# Designing a minibinder against a Streptomyces cupin domain protein

This site on a cupin domain-containing protein from Streptomyces posed a mixed chemical problem. Its strands and loops displayed hydrophobic side chains among charged ones, along with exposed backbone groups. A 66-residue minibinder had to cover the greasy surface while leaving the polar groups with partners or access to water. All structures and binding effects described here were computed, not measured.

Target sequence: MDVFRPFERRSDGPQVDFIDLAVVPPGSEIGRHRHGDDEEWYVVLEGSATMLLDGEEFPVSAGDIIINRPFGEHGLRNDSDRDVRLFVFQASR

Starting binder sequence: FEFKIDDEELRKFGRFAEELVEEAIELLRRIKDEPLSVDEVLEEIGRVLINFGRRKGIPFNFIVRR

A model of the two together, with the target as the first chain:
Amino acid sequence: MDVFRPFERRSDGPQVDFIDLAVVPPGSEIGRHRHGDDEEWYVVLEGSATMLLDGEEFPVSAGDIIINRPFGEHGLRNDSDRDVRLFVFQASR
Amino acid sequence: FEFKIDDEELRKFGRFAEELVEEAIELLRRIKDEPLSVDEVLEEIGRVLINFGRRKGIPFNFIVRR
Repeated sequence: MDVFRPFERRSDGPQVDFIDLAVVPPGSEIGRHRHGDDEEWYVVLEGSATMLLDGEEFPVSAGDIIINRPFGEHGLRNDSDRDVRLFVFQASR
Repeated sequence: FEFKIDDEELRKFGRFAEELVEEAIELLRRIKDEPLSVDEVLEEIGRVLINFGRRKGIPFNFIVRR
């Protein structure tokens, strides 16, 4: 999995923690993890995958924006045979 | 207020990635001194995403679970 972070908040500026670009190859995943008081958006730019969100699994594809609300648990599994390309950002309250 | 812009790295991430990152960063520059809440910042980013998708022929769909 390739990840590039063109933006990361330091000590000042707008309340956006970071912006990432990610490529999740076939059979790879973003591991399930739990969050604090933050909100993370997965913007699917290309491909399709299985989203894991708060104990549920559902398909996502290009054009979907998944809002991962505070104090949740989420991950993403690319169980397709194509790369999945994501634009990801997070904002903390 | 720092960010990395590497066009070669950006191109590796897809056909829209470079432009979307540039628009997102431009938004962050516009609002950097405004006293916006996190919810207001998220609204602004949502607007950027919707407009970007409309221009590129990809109508983004928002998915929220409880």

## Trial 1

A17K + I25L + F60L was predicted to weaken binding greatly. Binder Ala17, in helix 2, had touched target Leu21. Lysine paired with target Glu46 instead, but lay near the like-charged Arg85. In a binder loop, Leu60 lost the phenylalanine's contact with target Val43. Either change could have outweighed Leu25's new packing on target Phe7.

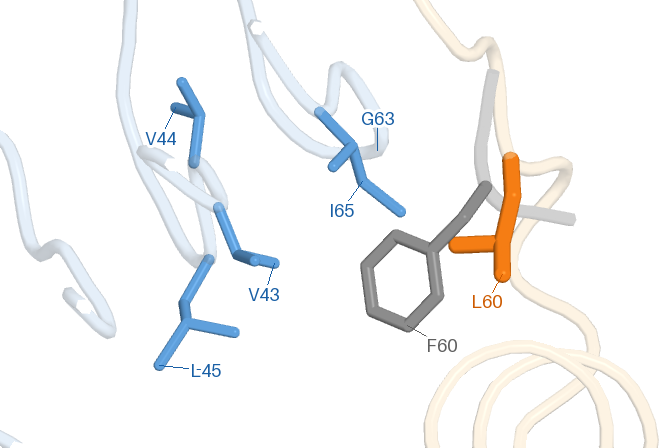
F60L near target Val43, Gly63 and Ile65, with the old side chain gray, the new one orange and target residues blue. The close-ups each come from a single predicted structure, whose polar contacts are dashed; only those that persist from model to model count as bonds in the text.

## Trial 2

K4F + F60E made a poorer predicted binder. Binder position 4 kept its backbone hydrogen bond to target Pro6. Glu60 only grazed target Gly63 and Ile65 and lost Val43, so replacing a ring with a charge on this nonpolar patch was the likelier cause.

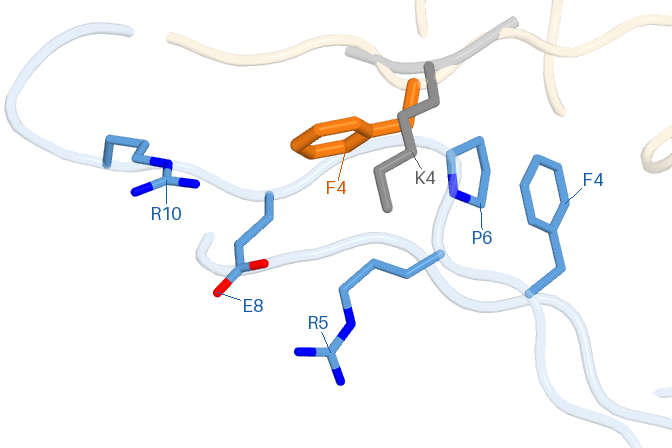
K4F beside target Phe4, Arg5 and Pro6.

## Trial 3

With K12R + F13Y + A24V, predicted affinity hardly moved. Binder Phe13, in helix 1, had packed on target Phe4, Leu21, Ala22 and Val23, whereas tyrosine lay against Leu45 and Glu46. Binder Arg12 made no steady contact, and Val24 added target Ile19. Gains and losses may have cancelled, and the starting sequence remained the best design so far.

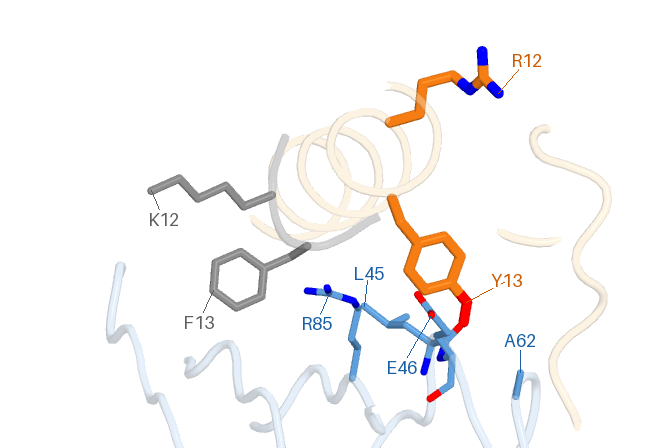
F13Y and K12R near target Leu45, Glu46 and Arg85, with the old binder laid onto the new pose.

## Trial 4

I25L + K32A was expected neither to help nor to hurt. In binder helix 2, Leu25 reached target Phe7, while Ala32 gave up most of the lysine's contact with target Pro14. One small contact had apparently been traded for another.

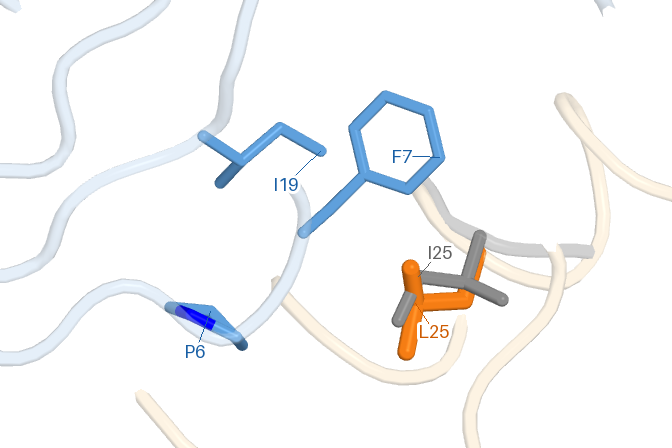
I25L near target Pro6, Phe7 and Ile19.

## Trial 5

Predicted affinity fell with D6L + L10K + G14E + A24L. Binder Leu10 had packed on target Phe4, and lysine did not. Binder Leu24 met target Ile19 but left Phe87, which both alanine and valine had touched. Neither Leu6 nor Glu14 held a steady contact, and the binder's N-terminal loop lost some of its hold. Reduced hydrophobic packing was a plausible cause.

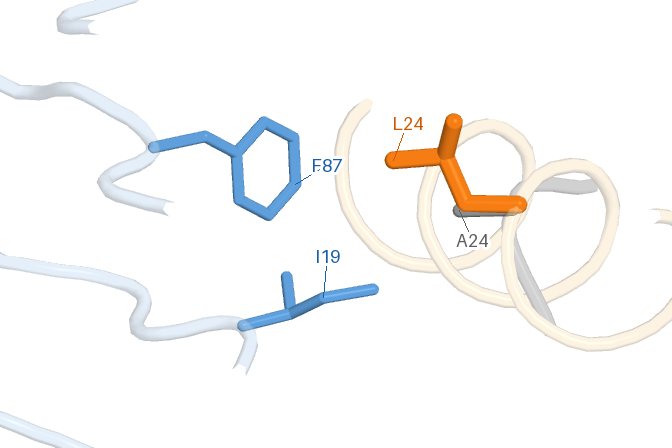
A24L beside target Ile19 and Phe87.

## Trial 6

I5V + E34K left predicted binding essentially unchanged. Both positions lay in binder loops without steady target contact before or after, which probably explained why even a charge reversal was tolerated.

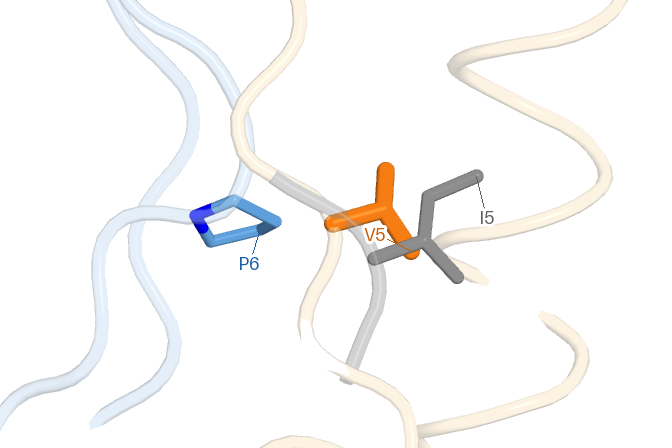
I5V near target Pro6.

## Trial 7

F3Y + F13Y + D39E + N61R produced an equally good predicted binder, or nearly so. Binder Tyr3 still packed on target Phe7, and Glu39 kept the salt bridge to target Arg93. Tyr13 stayed on the phenylalanine's patch and added target Asp2 and Val3. In the binder's strand, Arg61 replaced a hydrogen bond to target Asp64 with a salt bridge. These extra contacts brought no clear benefit.

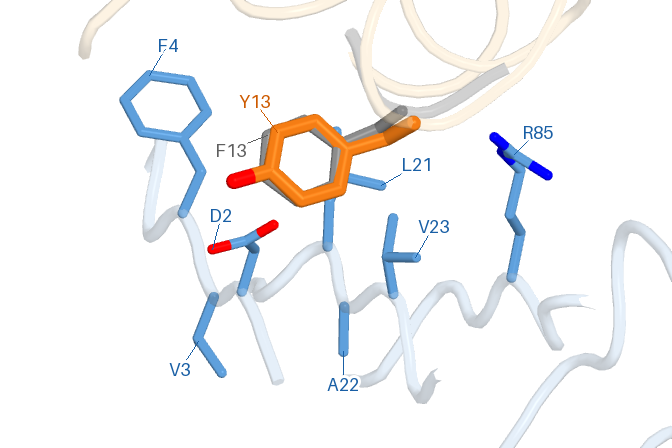
F13Y against target Asp2, Val3, Phe4, Leu21, Ala22 and Val23.

## Trial 8

F13Y + I45V + N61E had little effect on predicted affinity. Binder Tyr13 matched the phenylalanine's contacts, and Val45 in helix 3 touched target Trp41 as well as Phe89. Binder Glu61 sat near the like-charged target Asp64 but kept its backbone hydrogen bonds to Gly63 and Ile65. Since asparagine, arginine and glutamate were all tolerated, backbone pairing seemed to matter more there than charge.

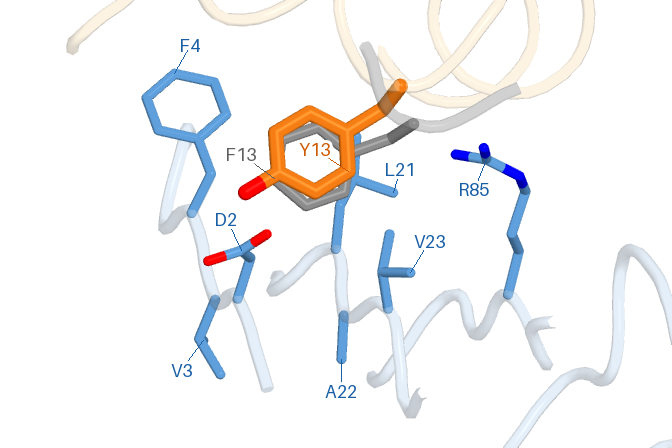
F13Y near target Phe4, Leu21, Ala22 and Val23.

## Trial 9

I5V + E22L + A24V + G46A was predicted to strengthen binding and became the best design so far. Binder Gly46 had scarcely reached target Trp41, whereas alanine packed against it, adding a methyl group that also generally stabilizes helices. Binder Val24 bridged target Ile19 and Phe87. Val5 only brushed target Pro6, and Leu22 made no steady contact. I5V and A24V had appeared in neutral trials, pointing to G46A or E22L, but neither was tested alone.

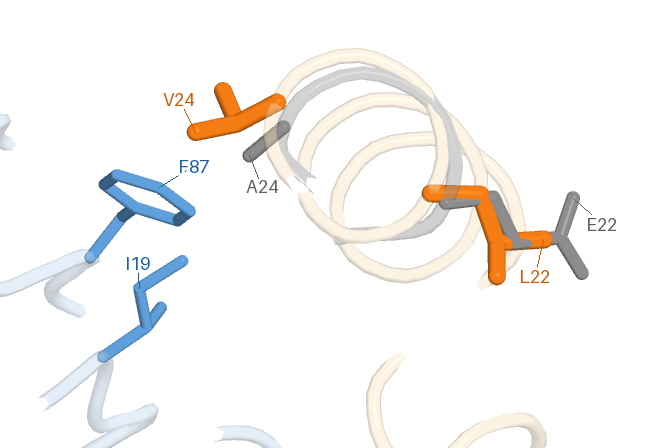
A24V and E22L, with target Ile19 and Phe87.

## Trial 10

Adding F13Y + I25L made no appreciable difference to predicted binding, and neither substitution was kept. Binder Tyr13 extended its contacts to target Asp2 and Ala22, while Leu25 packed on target Phe7 as isoleucine now did. Both seemed to fill much the same roles as their predecessors.

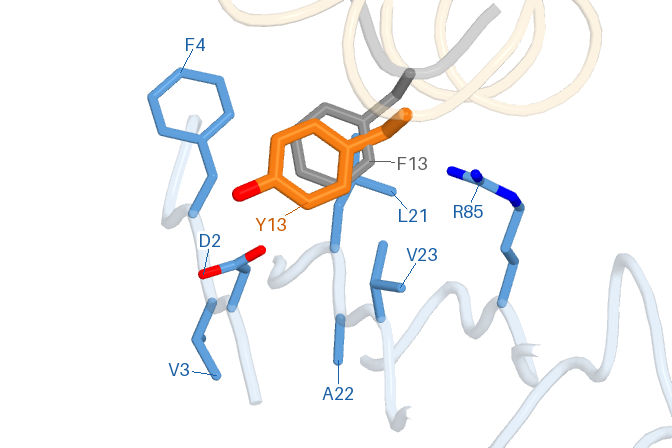
F13Y beside target Asp2, Phe4, Leu21, Ala22 and Val23.

## Trial 11

Predicted affinity rose with F13Y + F16L, and both were carried forward. Binder Tyr13 added target Asp2, Val3 and Ala22, and the backbones of binder residues 12 and 13 formed hydrogen bonds to target Arg85. Binder Leu16 made less contact with target Leu45 than phenylalanine had. Because F13Y had not helped in other combinations, the smaller residue at 16 may have let helix 1 settle more favorably.

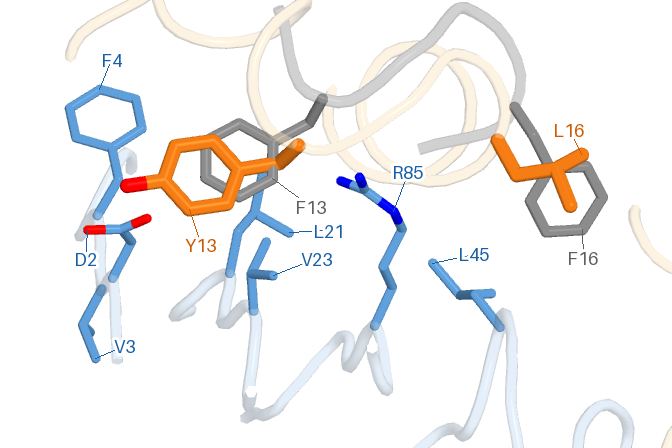
F13Y and F16L among target Phe4, Leu21, Val23, Leu45 and Arg85.

## Trial 12

I25L + L28F + V64Y gave a better predicted binder, now the best design so far. In helix 2, binder Phe28 kept the leucine's contacts with target Phe7, Pro14 and Val16 and also reached Ile19. Binder Leu25 lost target Phe7, and Tyr64 kept target Ile67 but lost Arg69. The larger ring filling a hydrophobic patch was the most plausible gain, although L28F was not isolated.

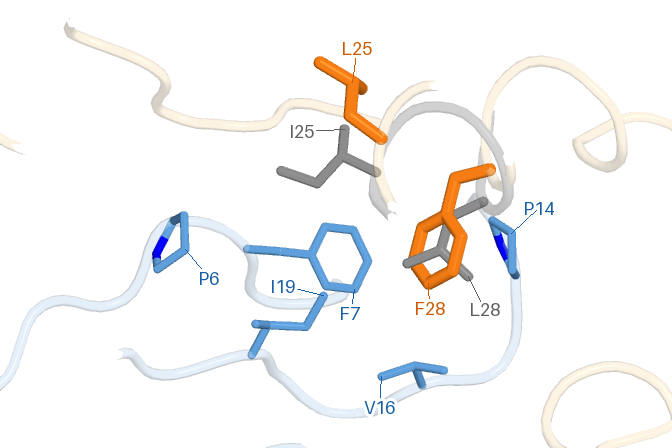
L28F and I25L near target Phe7, Pro14, Val16 and Ile19.

## Trial 13

Y13G + F60L was expected to hurt severely. Binder Gly13 gave up nearly all the tyrosine's packing, from target Asp2 through Phe4 and Leu21 through Val23, along with the hydrogen bond to Arg85. Binder Leu60 lost target Val43 and Leu45. Two aromatic anchors had apparently gone at once, and their shares could not be separated.

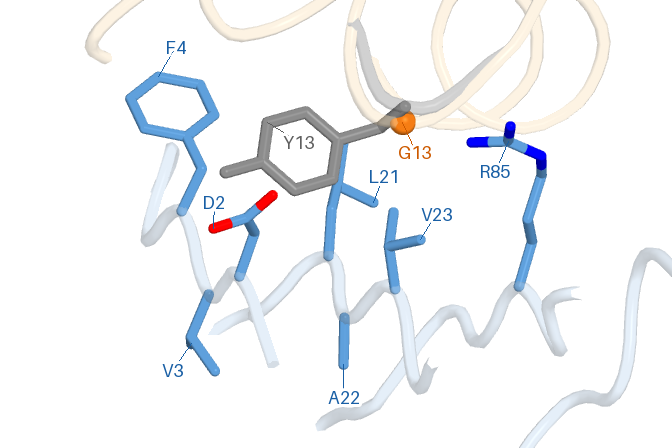
Y13G near target Phe4, Leu21, Val23 and Arg85.

## Trial 14

Predicted affinity dropped sharply with Y13E + I31L + D39E + A46M. Binder Glu13 still touched target Phe4 and Leu21 but lost the rest of the ring's packing, and it placed a charge on a largely nonpolar surface. Binder Leu31 loosened from target Pro14. Glu39 kept its salt bridge to target Arg93, and Met46 still met target Trp41. Position 13 was the leading suspect, though methionine's bulk could also have contributed.

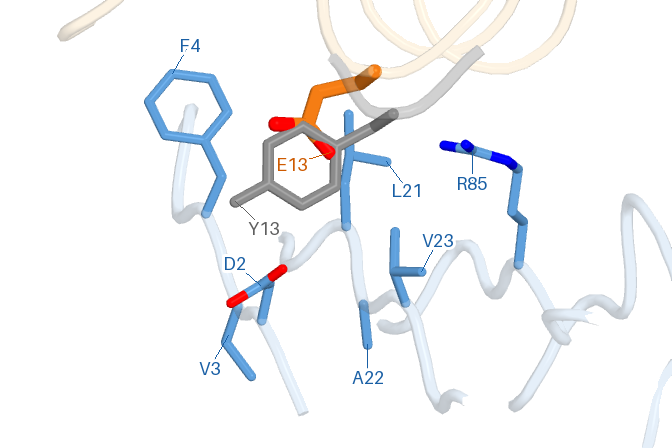
Y13E beside target Asp2, Phe4, Leu21 and Arg85.

## Trial 15

F1E + V24S + L42I + I63V was a much poorer predicted binder. Binder Glu1 abandoned target Phe7 and the Asp12–Pro14 loop, and Ser24 hardly reached target Phe87. Binder Ile42, in helix 3, lost target Glu39 and Phe89. Val63 kept its backbone pairing but lost target Asp64. Packing thinned at several separate places, so the damage may have been cumulative.

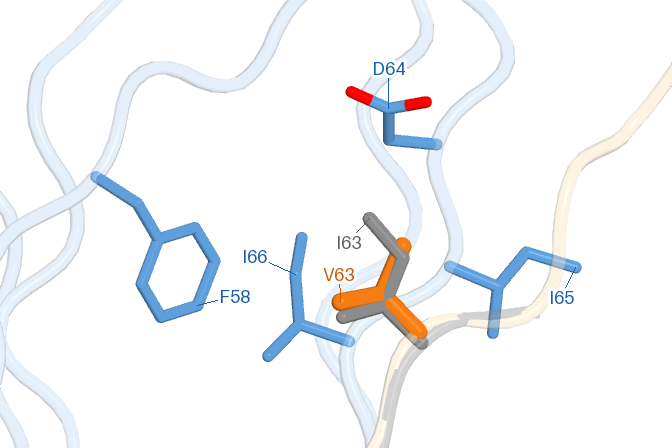
I63V against target Phe58, Asp64, Ile65 and Ile66.

## Trial 16

E9I + V21A + R65Q was predicted to weaken binding. Binder Ile9 packed on target Phe4 as glutamate had. Binder Ala21 was too short to preserve the valine's packing on target Pro6, Leu21 and Phe87, and neutral Gln65 lost the salt bridge to target Glu56. Either loss could have accounted for the decline.

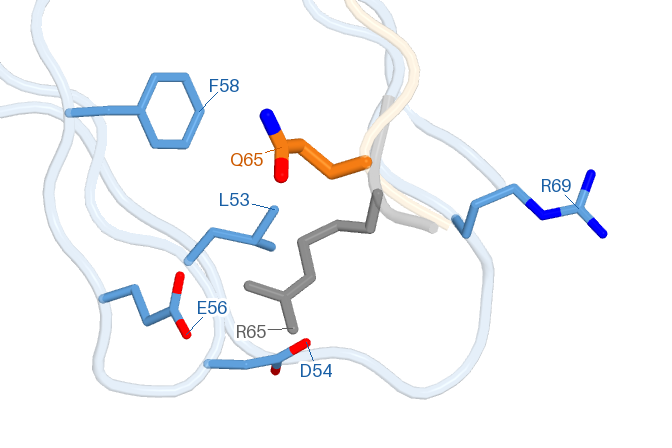
R65Q near target Leu53, Glu56 and Phe58.

## The best design

The best design overall came from trial 12 and carried I5V + F13Y + F16L + E22L + A24V + I25L + L28F + G46A + V64Y. Its predicted binding was far stronger than that of the starting design, and its interface was modelled with confidence.

Final binder sequence: FEFKVDDEELRKYGRLAEELVLEVLELFRRIKDEPLSVDEVLEEIARVLINFGRRKGIPFNFIYRR

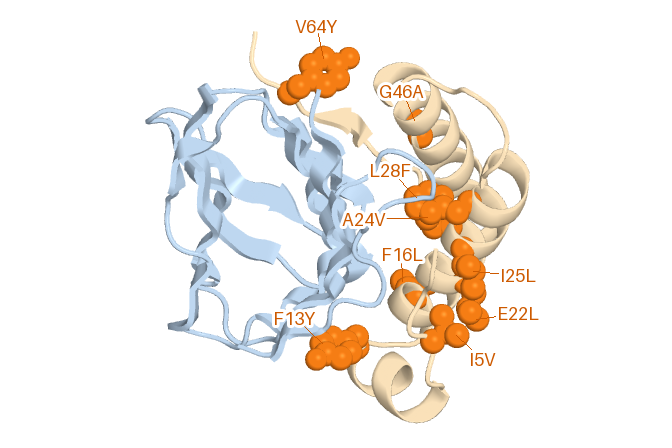
The final complex, with the target pale blue, the binder pale orange and side chains that differ from the start as orange spheres.

## What the target wants from a binder

The predictions favored broad hydrophobic coverage, though every trial combined substitutions and individual preferences remained inferences. Aromatic rings suited binder position 13 against target Phe4, Leu21 and Val23, position 60 against Val43 and Ile65, and positions 1 and 28 against Phe7 and Pro14. Compact nonpolar residues fitted between them: binder Val21 and Val24 on target Phe87, and Ala46 on target Trp41. Binder Leu10 covered target Phe4, and Leu42 covered Trp41 and Phe89.

The favored designs also paired the backbone of binder residues 61 and 63 with the target strand from Gly63 to Ile67. They kept an acid at binder position 39 for target Arg93 and an arginine at 65 for target Glu56. Charge appeared to matter little at binder positions 34 and 61.

The predictions disfavored designs that replaced the rings at binder positions 1, 13 or 60 with smaller or acidic residues, put lysine at 10 or 17, or cut back the valines at 21 and 24. Extra bulk was not always useful, since leucine at 24 lost target Phe87, and an improved design had leucine in place of phenylalanine at 16.